Q: What surface does this minibinder cover on its target, the preprotein translocase subunit SecD?

Target sequence: MKANELLPDHADSREINGVVVRKGTVGAFLINAKVWLDSSSDSTQHQQAERDMVESLPALRALGFLDVFAARDPALQKLIDSV

Starting binder: MTVEEYLEKAQKKVDEIVEKLKNSDDPKLQKKGEIIQGVFNEGFEKIKERMEVEGESGDKKLKFFMEELLELIEGLDDEDFLELLLIAIEANNN

Predicted structure:
Amino acid sequence: MKANELLPDHADSREINGVVVRKGTVGAFLINAKVWLDSSSDSTQHQQAERDMVESLPALRALGFLDVFAARDPALQKLIDSV
Amino acid sequence: MTVEEYLEKAQKKVDEIVEKLKNSDDPKLQKKGEIIQGVFNEGFEKIKERMEVEGESGDKKLKFFMEELLELIEGLDDEDFLELLLIAIEANNN
């Protein structure tokens, strides 16, 4: 078993269709989206925000968030659609 | 709580925040209120549609989503968080 196959903390996470969804996943995604869109972010901050968003997309999809909401920024939506 | 009870609670919180923004003397805040109202009212309608389609088989997933969504909405009293949401999301019309 790999370290990233964590058992859900029943206070802070759920498993949905084999995907672990942690509480705060949506909020973290929005924080990363702001960093990613912010022209004052340096390239390291931008790349880390992009990586963290990409890693969270399976959870956002399992939750159904992206069926209800979309990215307002077209570049952000293009990133979401590419994964 | 049921998904319907979550929706009622979320709708009440959104209405409260929108009222505060629209009652502001600042046209920028009034506009933000309009955007927030539109995004969430359309989002709530999509959630209601998913309730109809998925029925009880989707209930656990939808309750967890609603817990996350309600927590997000309760954060909208924070102006910085409100701006974050306004930048990032709109209702999915696809």

A: It covers a hydrophobic patch around SecD's L30, L63, F65 and F69, flanked by charged residues and an exposed strand. Labels like these always mean target residues, while binder residues go by position. All structures and binding effects here are computed, not measured.

Q: The first candidate has L to I at position 7, R to L at 50, K to A at 61 and N to F at 92. Position 7 lacks steady contact, 50 pairs with D67, 61 touches I16, and 92 hydrogen-bonds to the L66 and V68 backbone.

A: Predicted binding is sharply reduced, with no reliable pose. Lost polar contacts may contribute.

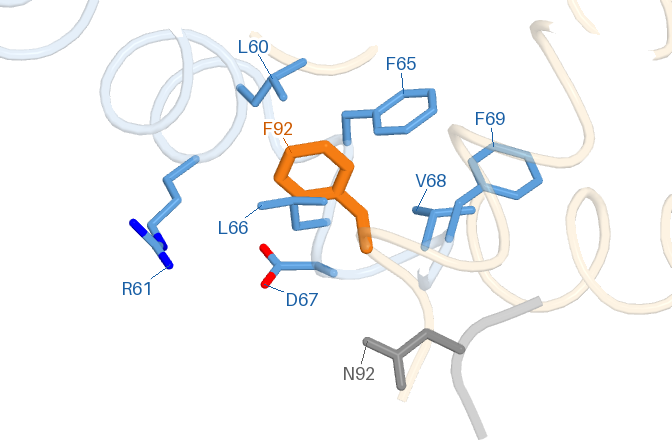
N to F at 92, overlaid on the earlier pose near L66 and V68, with old side chain gray, new orange and target blue. Only one of the repeated predictions is pictured each time, with dashes for its possible hydrogen bonds; only those that persist from model to model count as bonds in the text.

Q: What about I to M at position 35, R to N at 50, E to S at 68 and E to L at 71? Respectively, these graze R72, pair with D67, bond to G24's backbone and pair with K23.

A: The set is computed to be very unfavorable. Its placement is uncertain, perhaps because several charged anchors disappear together.

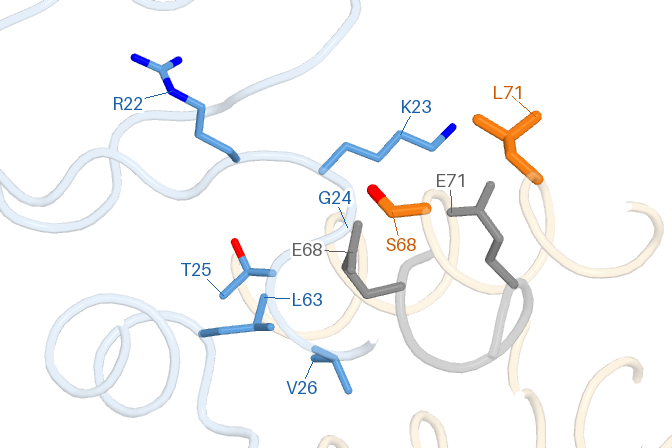
E to S at 68 and E to L at 71, overlaid near K23 and G24.

Q: And F to L at position 65, whose ring rests against SecD's L63, F65 and V68?

A: This mutation is predicted to be strongly beneficial, giving a new incumbent. Leucine keeps L63 and F65, while glutamate 68 gains hydrogen bonds to the T25 and V26 backbone. The smaller side chain probably lets the helix seat better.

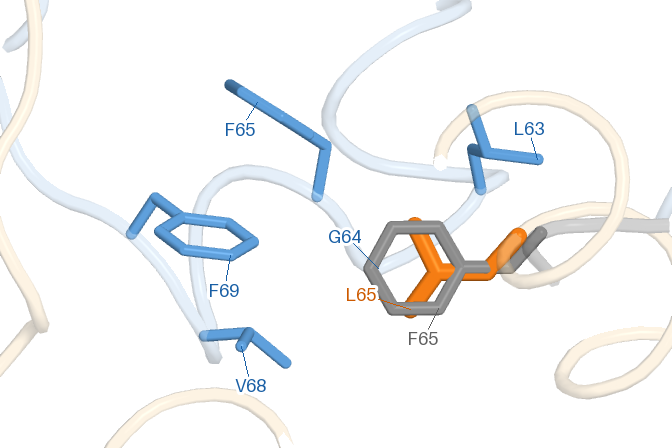
F to L at 65, beside the target's L63 and F65.

Q: Next come K to P at position 61, L to E at 65, L to I at 86 and E to Y at 90. The first two touch L63; the others bond through their backbones to R72 and A70, respectively.

A: Predicted binding is greatly reduced, and no dependable pose emerges. Proline may disturb the helix, and glutamate would put charge into a hydrophobic patch.

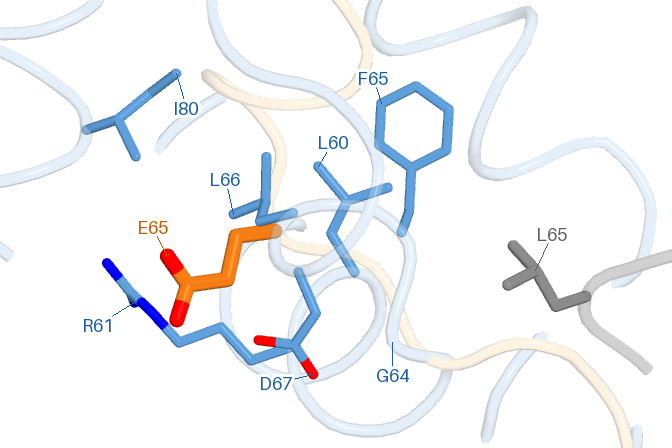
L to E at 65, overlaid near the target's G64 and F65.

Q: Consider L to M at position 84, I to L at 87, E to Y at 90 and N to F at 92. Position 84 contacts L30, I31 and K34, 87 brushes R72, and 90 and 92 follow SecD's strand.

A: They are predicted to be highly deleterious, leaving the pose unresolved. Two new aromatic rings might crowd the strand pairing.

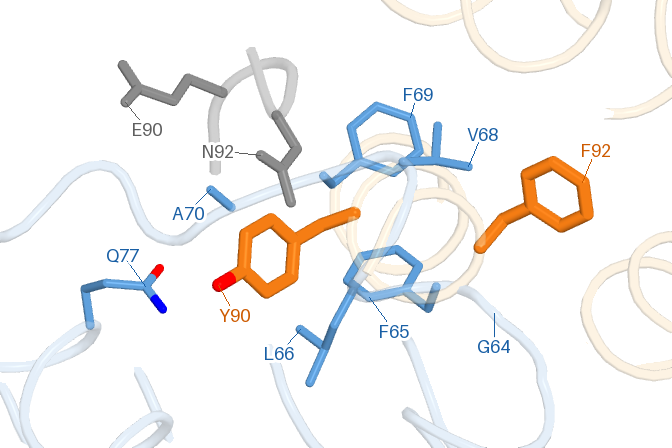
E to Y at 90 and N to F at 92, overlaid near V68 and A70.

Q: What of E to L at position 68, which hydrogen-bonds to the backbone of G24, T25 and V26?

A: It is computed to be unfavorable. Leucine still touches K23 and L63 but cannot accept hydrogen bonds, which likely explains the loss.

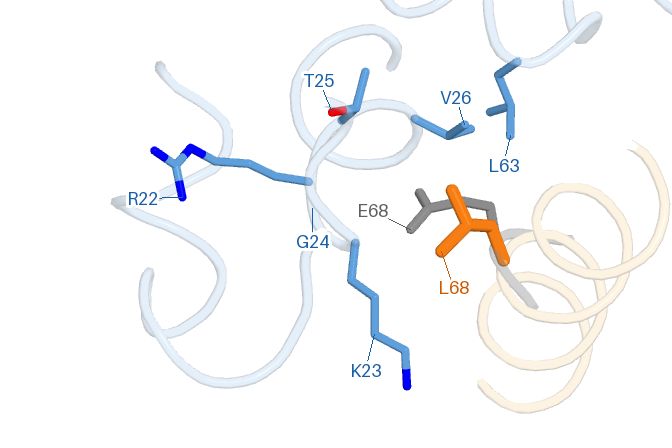
E to L at 68, beside G24, T25 and V26.

Q: How about K to Q at position 61, L to E at 84, I to L at 89 and E to V at 90? In order, these touch L63, the L30 helix, F65 and F69, and A70 and R72.

A: Predicted binding is improved, and all four carry forward. Glutamine bonds to A62's backbone, glutamate 84 loses L30, leucine 89 reaches L30 and bonds to R72 through its backbone, and valine lies against A70. Fuller packing along the strand may help, though no mutation is isolated.

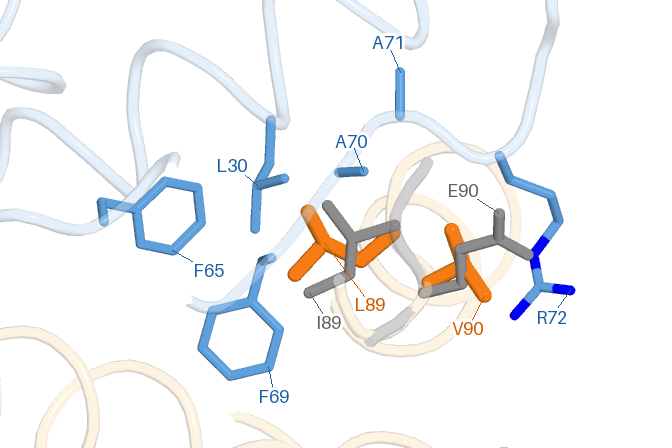
I to L at 89 and E to V at 90, near L30, F69 and A70.

Q: Take E to D at position 67, E to M at 68, L to I at 72 and L to I at 89. Position 67 pairs with R14, 68 bonds to the G24 to V26 backbone, and both leucines reach L30.

A: The combination is computed to be strongly unfavorable. Aspartate switches to K23, methionine forfeits the hydrogen bonds, and neither isoleucine reaches L30. The earlier leucine result makes position 68 a likely contributor.

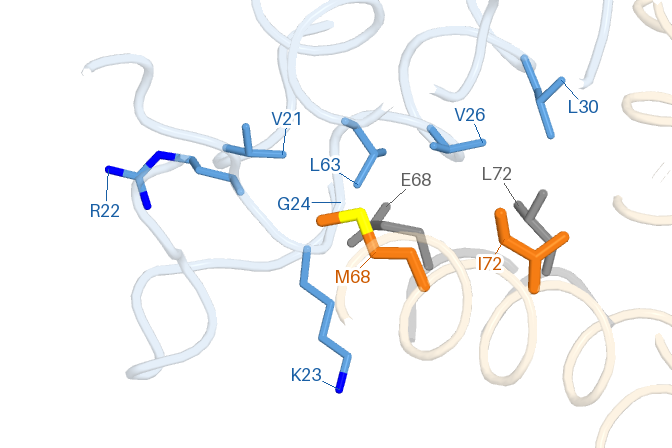
E to M at 68 and L to I at 72, near G24, V26 and L30.

Q: Then R to V at position 50, L to A at 65, L to S at 89 and A to L at 91? Position 50 pairs with D67, both leucines contact SecD's F65, and 91 skims its strand.

A: Predicted binding is heavily reduced, without a trustworthy pose. Shrinking both leucines plausibly leaves the hydrophobic patch underfilled.

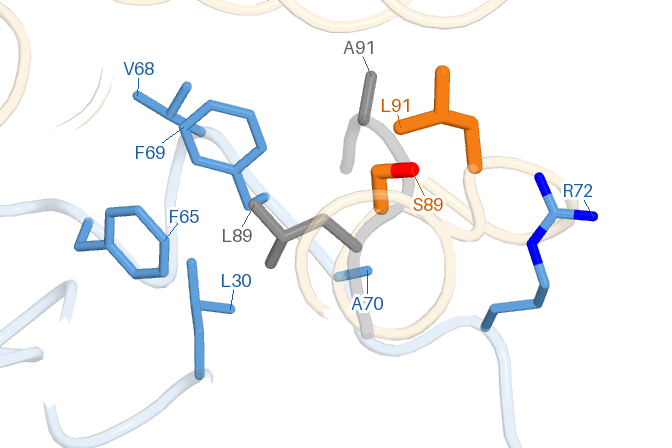
L to S at 89 and A to L at 91, overlaid near F65 and F69.

Q: Another candidate has G to A at position 58, F to A at 64, L to A at 72 and I to L at 87. Position 58 has no stable contact, 64 touches R14 and I16, 72 touches V26 and L30, and 87 grazes R72.

A: This is predicted to be beneficial and becomes the incumbent. Alanine 64 retains its partners, alanine 72 hardly touches SecD, and position 87's backbone bonds to R72. Binder residues 81 and 85 gain I31, while 50 loses its D67 salt bridge. Less bulk may let the helices resettle.

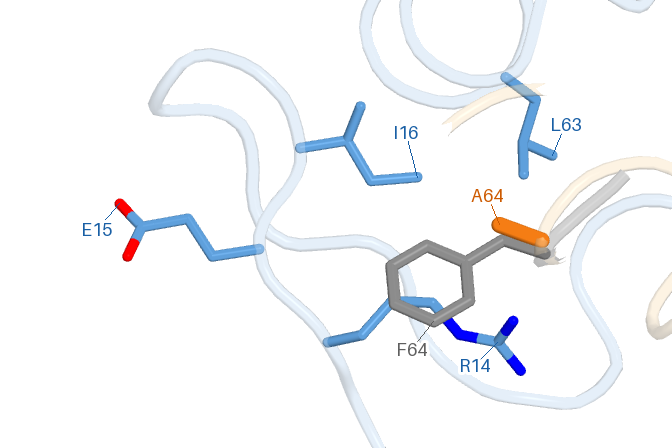
F to A at 64, beside R14 and I16.

Q: What about I to L at position 36, A to F at 64, L to K at 87 and V to E at 90? Position 36 lacks lasting contact, 64 meets R14 and I16, 87 bonds to R72, and 90 to A70.

A: Together they are computed to be unfavorable. Positions 64 and 90 keep their partners, but 87 loses its bond as 86 regains one. The contacts offer no clear explanation.

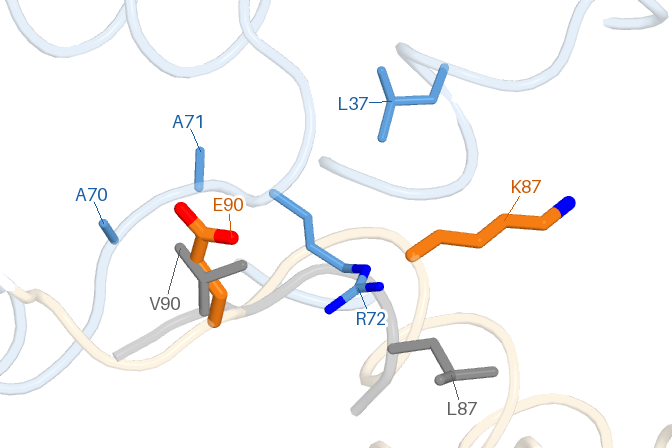
V to E at 90 and L to K at 87, near A70 and R72.

Q: And K to R at position 63, L to Y at 65, E to I at 84 and N to S at 92? Positions 63 and 84 brush R14 and K34, 65 sits against L63, G64 and F65, and 92 bonds to L66 and V68.

A: These are predicted to be severely deleterious, with no settled pose. Tyrosine may be too bulky and polar for a site that prefers leucine to phenylalanine.

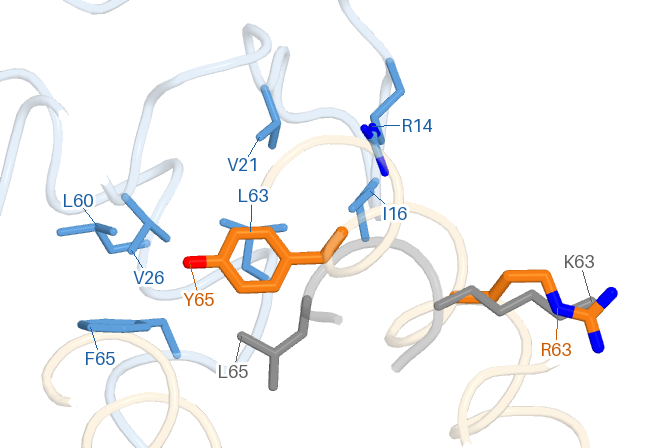
L to Y at 65 and K to R at 63, overlaid near the target's R14, L63 and F65.

Q: Consider K to Q at position 63, L to H at 69, V to T at 90 and A to T at 91. Position 63 grazes R14, 69 contacts SecD's F65 and F69, and 90 and 91 lie by A70.

A: Predicted binding is much reduced, and the placement is unreliable. Polar histidine may suit those aromatic rings poorly.

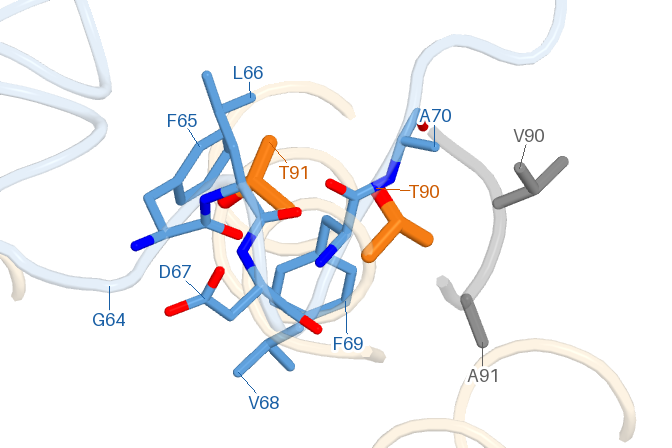
V to T at 90 and A to T at 91, overlaid near F69 and A70.

Q: What of A to V at position 88, whose backbone pairs with R72?

A: It is predicted to be neutral, so alanine stays. Valine keeps the bond and adds L30 and A33, but binder residue 81 loses K34, possibly offsetting that gain.

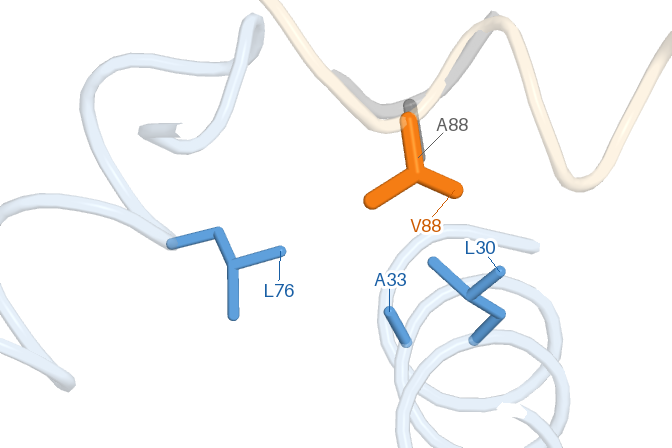
A to V at 88, beside L30 and A33.

Q: How about Q to F at position 61, E to I at 71, V to I at 90 and N to R at 92? In order, these bond to A62, touch L7 and K23, pair with A70, and bond to L66 and V68.

A: The set is computed to be markedly unfavorable. Phenylalanine trades the A62 bond for I16 contact, position 71 loses L7, and 92 loses A70. The strand's hydrogen bonds survive, so side-chain fit may be responsible.

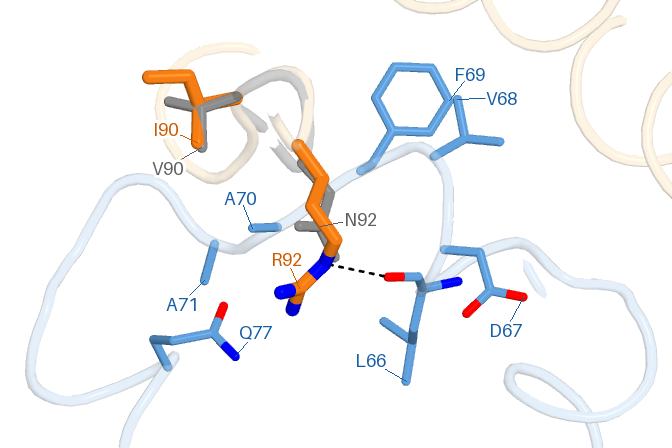
N to R at 92 and V to I at 90, along L66 to A70.

Q: And L to A at position 89, which nestles against SecD's L30, F65 and F69?

A: Predicted binding is reduced. Alanine bonds through its backbone to A70 instead of R72 and loses the hydrophobic contacts, probably leaving a gap.

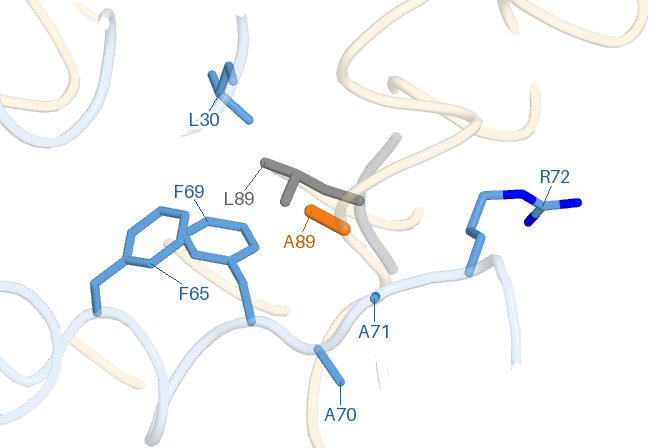
L to A at 89, beside the target's L30, F65 and F69.

Q: Which design comes out best?

A: The incumbent with alanines at 58, 64 and 72, whose predicted binding is greatly improved over the start: MTVEEYLEKAQKKVDEIVEKLKNSDDPKLQKKGEIIQGVFNEGFEKIKERMEVEGESADKQLKALMEELLEAIEGLDDEDFLEELLLALVANNN

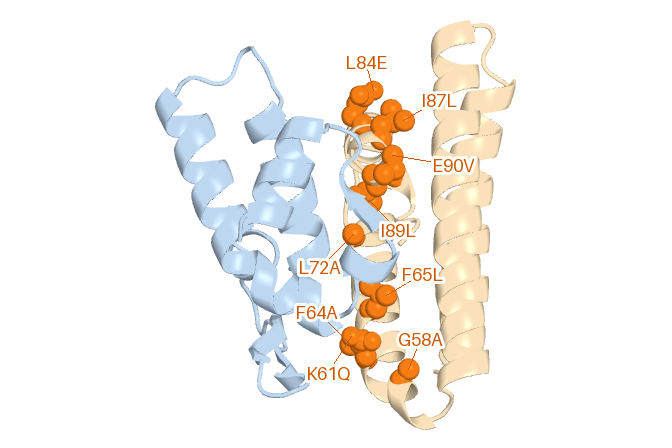
The final complex, target pale blue and binder pale orange, with mutated side chains as orange spheres.

Q: What does this target want from a binder?

A: The predictions favor leucine at 65 and 89 against SecD's hydrophobic patch, and glutamate at 68 to accept backbone hydrogen bonds from G24, T25 and V26. Single mutations support these choices.

With less direct evidence, they favor leucine at 69 against F65 and F69, hydrophobic residues at 81 and 85 against I31, small residues at 64 and 72, and glutamine at 61. Binder backbone at 87 to 92 should follow SecD's L66 to R72, with asparagine at 92.

They argue against aromatic bulk at 65, hydrophobic replacements at 68 and shrinking 89, and more tentatively against polar side chains in the hydrophobic patch.